The target was a DNA-binding protein from a Methylocystaceae bacterium, possibly a single domain of it.

Target sequence: MYESKNKYASQKEKLFTLSERLEHGMLKPQEVWSLAGKAKTTFYEDVKAGKVVLRKIGLRSSGVYGPDAKRYIESCLSFVGD

Starting nanobody, numbered sequentially along the chain: QVQLQESGGGLVQAGGSLRLSCAASGSTSSIIATGWYRQAPGKEREFVAAINFLGSTRYADSVKGRFTISRDNAKNTVYLQMNSLKPEDTAVYYCAVREFGSPPLAYWGQGTQVTVSS

The predicted pose of the binder on its target:
Amino acid sequence: MYESKNKYASQKEKLFTLSERLEHGMLKPQEVWSLAGKAKTTFYEDVKAGKVVLRKIGLRSSGVYGPDAKRYIESCLSFVGD
Amino acid sequence: QVQLQESGGGLVQAGGSLRLSCAASGSTSSIIATGWYRQAPGKEREFVAAINFLGSTRYADSVKGRFTISRDNAKNTVYLQMNSLKPEDTAVYYCAVREFGSPPLAYWGQGTQVTVSS
């Protein structure tokens, strides 16, 4: 019971939090490709091509600097089906 | 699920204006982008305009300066203001949304006819 309500609330809270992090923080790679409307594999092809940069943010984690992620998401402007 | 309802299409003289609406209902909190596409008879569906959750917009070159996409979050509605319409803008106009998630999911409206007479 609790988990189904928490899932929907968590997604809504993530979008609000992600908007703030896009201005001043860091995003996880999965957050970036989901917001850009890209498949995981396509996202990492874009990383390899230099269209978006991964940065180490801890010993075992990488992320994207928020303003860089924002530019990438806006450049992809996920047109449905594209 | 998300349901989309387009409205505002019709017959208009060249040089005229129309405003299309795309009202979203259902599970709308995960919508990250809304776009307009059009399809004329005998042609492939083509991109017209889009707006994302950050407010960023994109337009097809053929409509830049004439069409404006906007969003009213309180009504879960996206608008396409079409000014200086030309006969070549005649098409069925579809709205579509993309949801946050993996894999990305998309939903389409049923379409609204726009006819521009010379």

All structures and outcomes here were computed, and none was tested in an experiment.

Trial 1 made L54Y in the binder's CDR2 and P103T in CDR3. L54 lay against target L22, K70 and E74, while P103 had no lasting contact. The pair was predicted to be damaging, and the starting design stayed. The variant could not be placed reliably on the target, so no contacts explained the result.

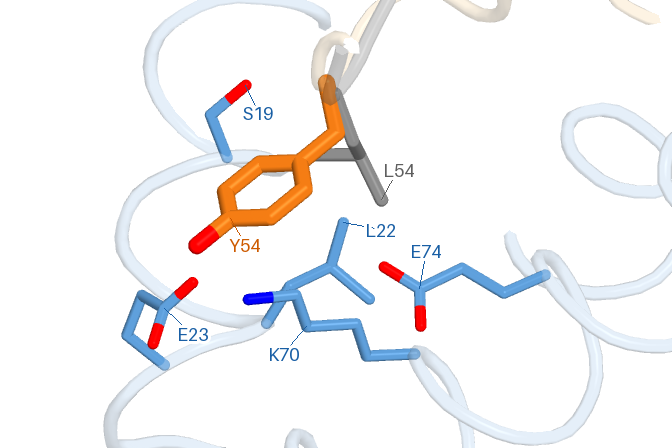
L54Y, overlaid on the earlier pose near target L22, K70 and E74, with the old side chain gray, the new one orange and target residues blue. Each close-up shows one of several predicted models, with close polar atoms joined by dashes; only those that persist from model to model count as bonds in the text.

Trial 2 combined N52F in CDR2 with A106G in CDR3. N52 touched target L77, and A106 touched target V80. This variant was expected to be a weaker binder and was dropped. Its position was uncertain. Glycine may have removed a small hydrophobic contact and loosened the loop, but the two mutations could not be separated.

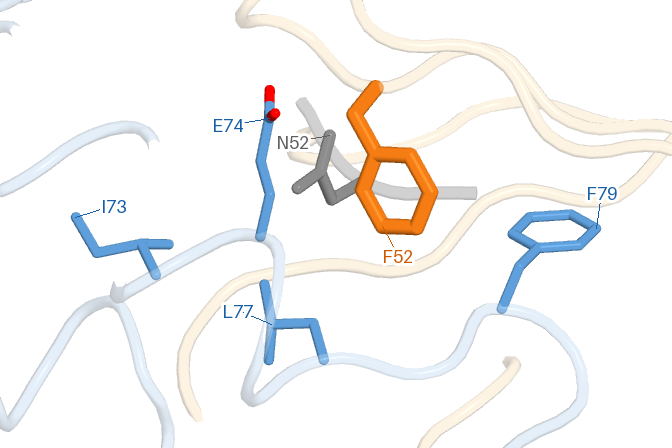
N52F beside target I73, E74, L77 and F79.

Trial 3 paired L54Y, at the site facing target L22, K70 and E74, with F100Y in CDR3, where phenylalanine rested on target L15, L18, S34 and L35. Together they were predicted to be advantageous, and the variant became the best design so far. Y54 kept the leucine's neighbors and added a hydrogen bond to E74. Y100 extended its contacts to target K14, and binder F53 reached target S19. Tyrosine plausibly suited both sites because its ring can cover nonpolar surface while its hydroxyl meets a polar edge.

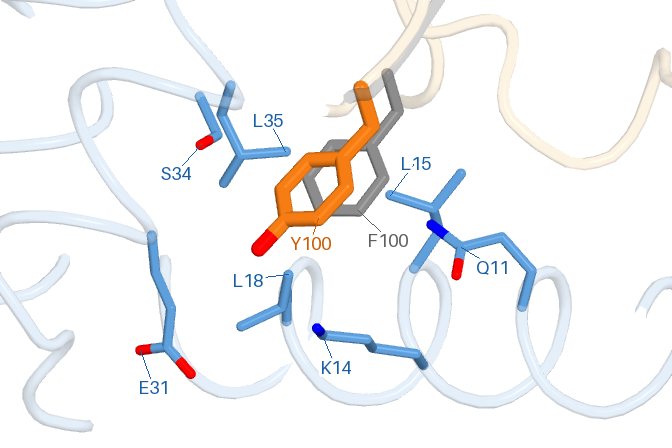
F100Y among target K14, L15, L18, S34 and L35.

Trial 4 introduced T34S in CDR1 and G101L in CDR3. Binder T34 had no consistent contact, whereas the backbone of G101 hydrogen-bonded to target S34. The prediction was for a weaker binder, and neither mutation was kept. Neither new residue held a contact with the target. Leucine may have disfavored a backbone shape that glycine allowed, costing the hydrogen bond.

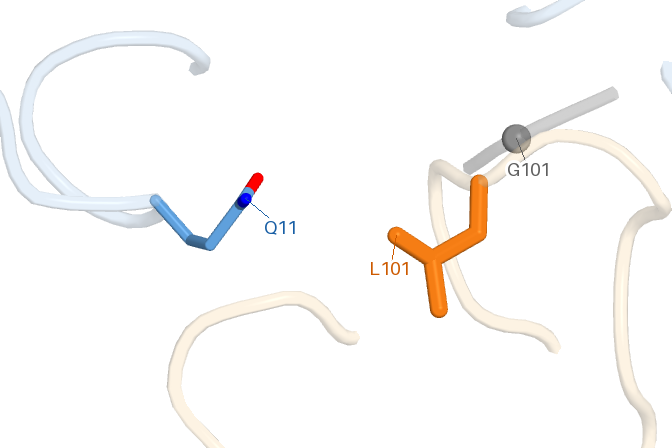
G101L near target Q11.

In trial 5, Y54I replaced the tyrosine bonded to target E74, and R98K replaced a CDR3 arginine lying against target G37. The combination was predicted to be severely damaging and was discarded. No dependable binding position emerged. Isoleucine lacks the ring and hydroxyl, and lysine lacks arginine's flat, hydrogen-bonding tip, so either loss could have mattered.

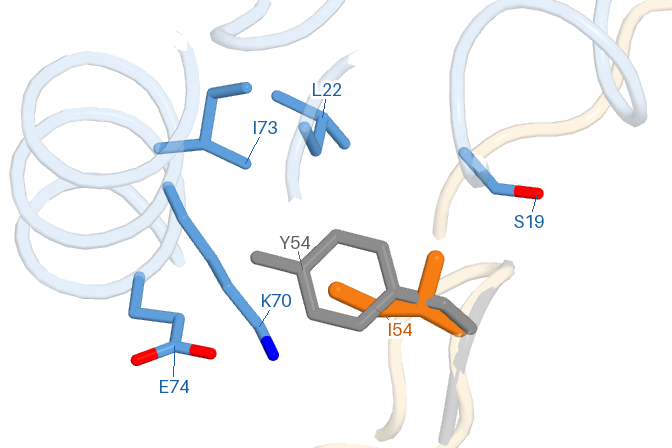
Y54I, overlaid on the earlier pose near target L22, K70 and E74.

Trial 6 tested I31K alone, at a CDR1 residue that only grazed target L15. A much weaker binder was expected, and I31 stayed. The complex was too uncertain to interpret, and so slight an original contact did not explain the drop. The isoleucine may have helped to support the loop itself.

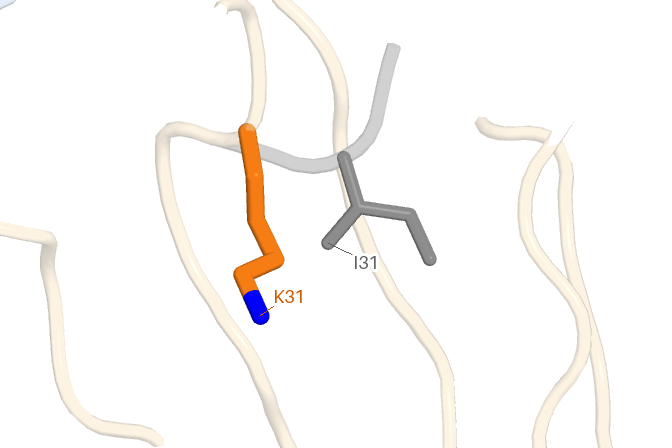
I31K, with no target residue close enough to be drawn.

Trial 7 brought together G35S in CDR1 and R98H in CDR3. G35 made no regular contact, and R98 touched target G37. This pair was predicted to be highly damaging and was set aside. The variant had no well-defined placement. Histidine may have been too short to stand in for arginine, or serine may have crowded the space left by glycine.

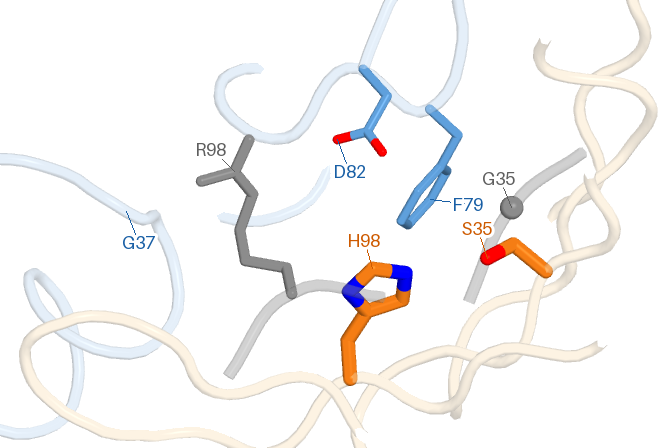
R98H and G35S, with target G37, F79 and D82.

Trial 8 made T34I, at a CDR1 position without steady contact, and Y54N, at the tyrosine spanning target L22, K70 and E74. The variant was expected to be a far weaker binder, leaving the trial 3 design in place. Its contacts could not be established. Asparagine can donate a hydrogen bond, but it probably lacked the reach and surface of tyrosine.

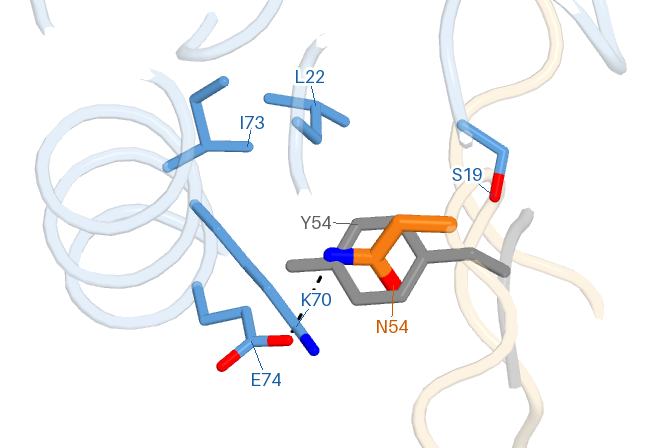
Y54N near target L22, K70 and E74.

Trial 9 applied N52F and P103T to the design carrying both tyrosines. Here N52 only brushed target I73, E74 and L77, and P103 still had no lasting contact. The result was expected to be a stronger binder and became the best design so far. F52 settled against I73 and E74, while T103 stayed clear of the target. Binder S30 gained a hydrogen bond to target Q11, framework Y37 gained one to the L77 backbone, and A106 met target F79, although binder S56 lost its packing against E74.

The larger ring probably filled space that asparagine had left open, but neither mutation was tested alone. Both had appeared in unfavorable pairs earlier, which suggested that their effects depended on the accompanying residues.

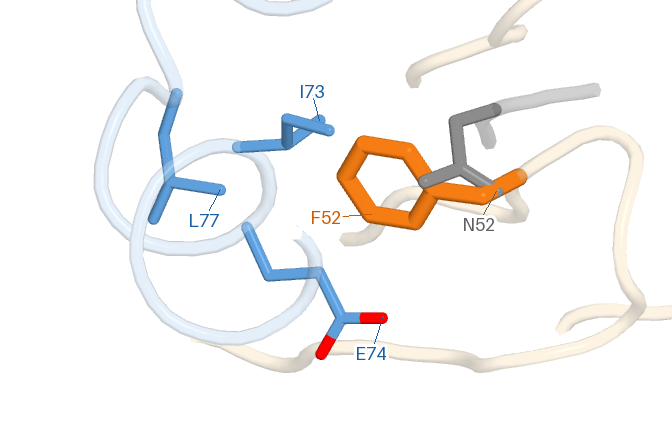
N52F beside target I73, E74 and L77.

Trial 10 combined Y54L with P104K in CDR3. Y54 contacted target L22, K70 and E74, and P104 lightly touched target G37 and G81. The mutations were predicted to be damaging and were not retained. L54 lay against target S19 and L22 but lost K70 and E74, and K104 found no stable partner. The hydrogen bonds from binder S30 and Y37 disappeared, and framework F47 shifted from target L77 to S78. A weaker hold at position 54 may have let the interface slip.

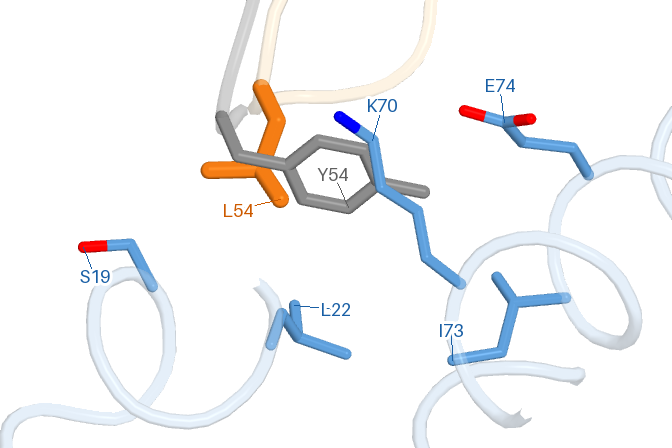
Y54L with target S19, L22, K70 and E74.

Trial 11 made Y54L by itself, replacing the same ring and the hydroxyl bonded to target E74. Leucine was predicted to be strongly damaging, so tyrosine remained. No reliable complex was obtained. This isolated the importance of Y54 in this design, probably for combining a broad surface with a hydrogen bond. The contacts did not explain why the loss was milder alongside P104K.

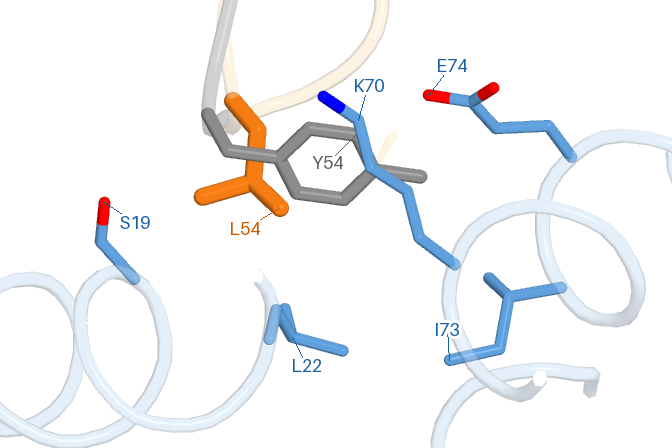
Y54L near target L22, K70, I73 and E74.

Trial 12 tried A96L at the base of CDR3, where alanine touched target F79. The mutation was predicted to be tolerated, with essentially no change, and was not carried forward. L96 kept F79 and added target V80, while the hydrogen bond between binder S30 and target Q11 was lost. There seemed to be room for a larger hydrophobic side chain, but no net benefit.

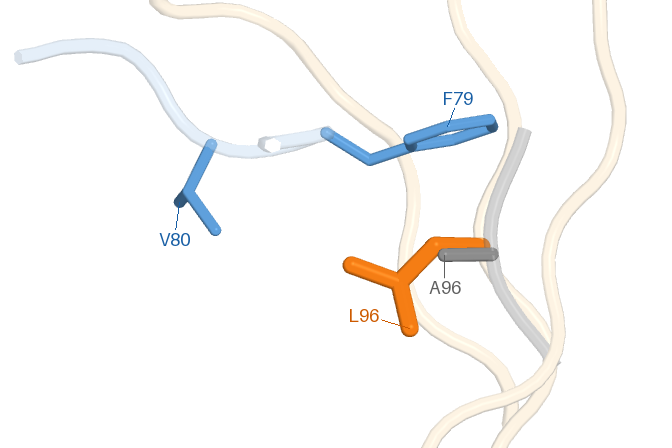
A96L beside target F79 and V80.

Trial 13 made Y100F and A106P, both in CDR3. Y100 covered target K14, L15, L18, S34 and L35, and A106 touched target F79. With both changes, the design was expected to be a weaker binder, and it was dropped. F100 retained only S34 and L35, and P106 contacted F79 and V80. Binder R98 gained a hydrogen bond to the target S78 backbone, but S30 lost its bond to Q11. Phenylalanine had reached L15 and L18 in the starting design, so proline reshaping the loop was as plausible a cause as the missing hydroxyl.

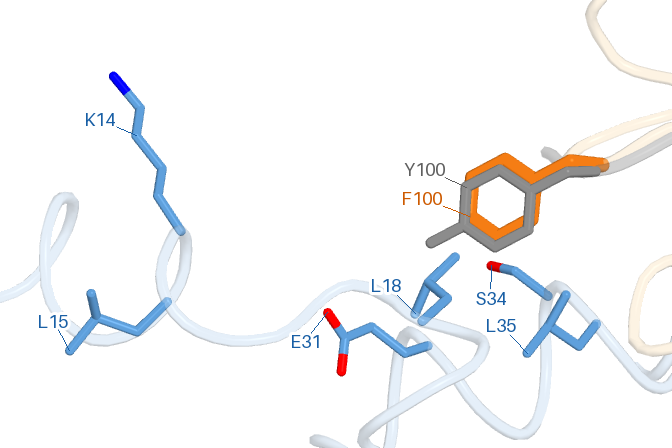
Y100F among target K14, L15, L18, S34 and L35.

Trial 14 paired T34F with Y54H. Binder T34 now skimmed target F79, and Y54 held its usual place at target L22, K70 and E74. A far weaker binder was predicted, and both mutations were rejected. F34 made no closer contact than threonine had. H54 kept L22, K70 and the hydrogen bond to E74, but no longer lay against E74. Binder F52 lost target I73 and S30 lost Q11, although R98 bonded to the S78 backbone. The smaller ring may have covered too little, or the bulky F34 may have distorted the binder.

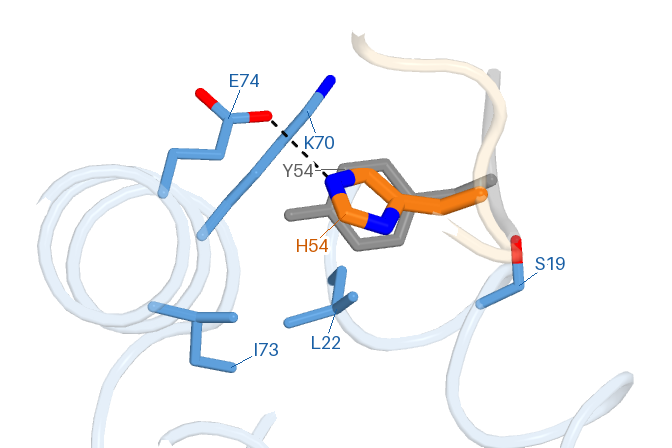
Y54H near target L22, K70 and E74.

Trial 15 tested A33T alone, at a CDR1 alanine resting on target F79. The mutation was predicted to be advantageous and was adopted into the best design so far. T33 kept the F79 contact, binder R98 gained a hydrogen bond to the target S78 backbone, and P104 came against target S34. The slightly larger, branched side chain may have seated F79 more snugly. The R98 bond was unlikely to be the whole reason, since it had also appeared in unfavorable variants.

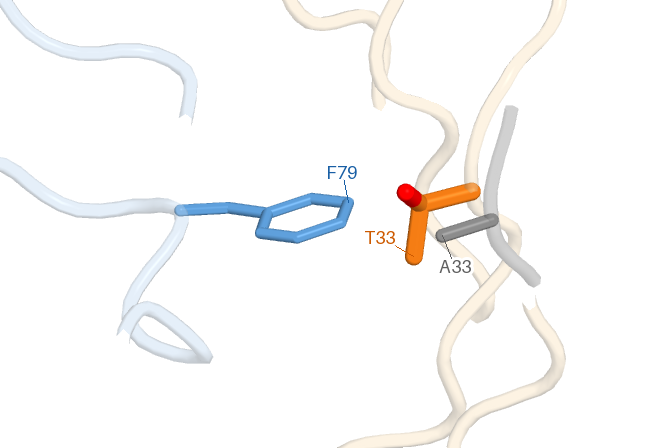
A33T beside target F79.

Trial 16 placed two acidic residues in CDR3, Y100D and S102D. Y100 lay against target L15, L18, S34 and L35, and S102 had no persistent contact. This pair was predicted to be damaging and was not kept. D100 hydrogen-bonded to S34 but lost the leucines, while D102 found no partner. Binder R98 traded its backbone bond from target S78 to L35, P104 left S34, and Y54 reached target S19. A short, charged side chain was probably a poor cover for the leucine patch.

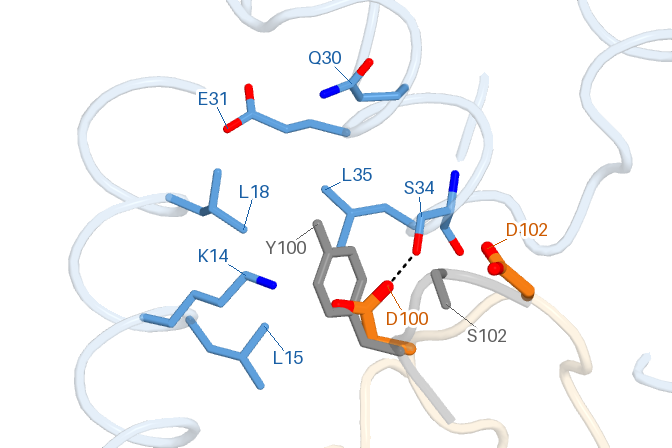
Y100D and S102D, with target L15, L18, S34 and L35.

The best design overall came from trial 15. It carried A33T, N52F, L54Y, F100Y and P103T, had a confidently modelled interface, and was expected to be a much stronger binder than the starting nanobody.

Final sequence: QVQLQESGGGLVQAGGSLRLSCAASGSTSSIITTGWYRQAPGKEREFVAAIFFYGSTRYADSVKGRFTISRDNAKNTVYLQMNSLKPEDTAVYYCAVREYGSTPLAYWGQGTQVTVSS

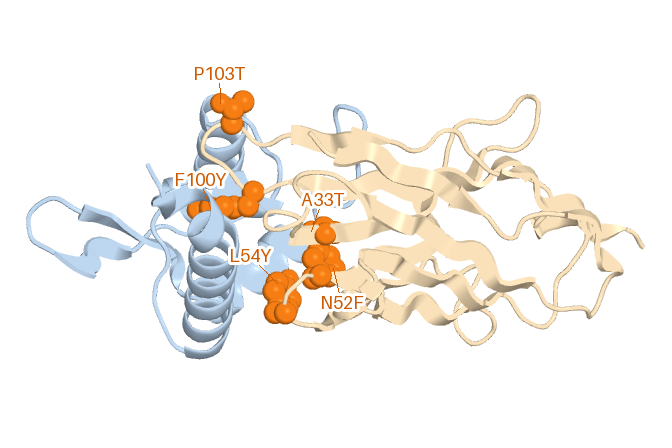
The final complex, with the target pale blue, the binder pale orange and the side chains that differ from the start as orange spheres.

Overall, the predictions favored aromatic coverage of the target's helices. Binder F53 and Y100, helped by I32, covered the patch formed by target L15, L18 and L35. F52 lay against target I73, E74 and L77. Position 54, the best-supported preference, called for tyrosine to span target L22 and K70 and bond to E74, which also took a hydrogen bond from binder S56 and a salt bridge from R58.

Target F79, in a loop, was surrounded by binder T33, Y37, A96, R98 and W108, with threonine preferred to alanine at 33 and leucine adding no benefit at 96. Y37 and R98 also hydrogen-bonded to that loop's backbone, and binder S30 to target Q11.

The predictions argued against smaller or non-aromatic residues at binder position 54 and lysine at 31. Less certainly, because the mutations came in pairs, they also disfavored aspartate at 100, glycine or proline at 106, and replacing T34, G35, R98 or G101.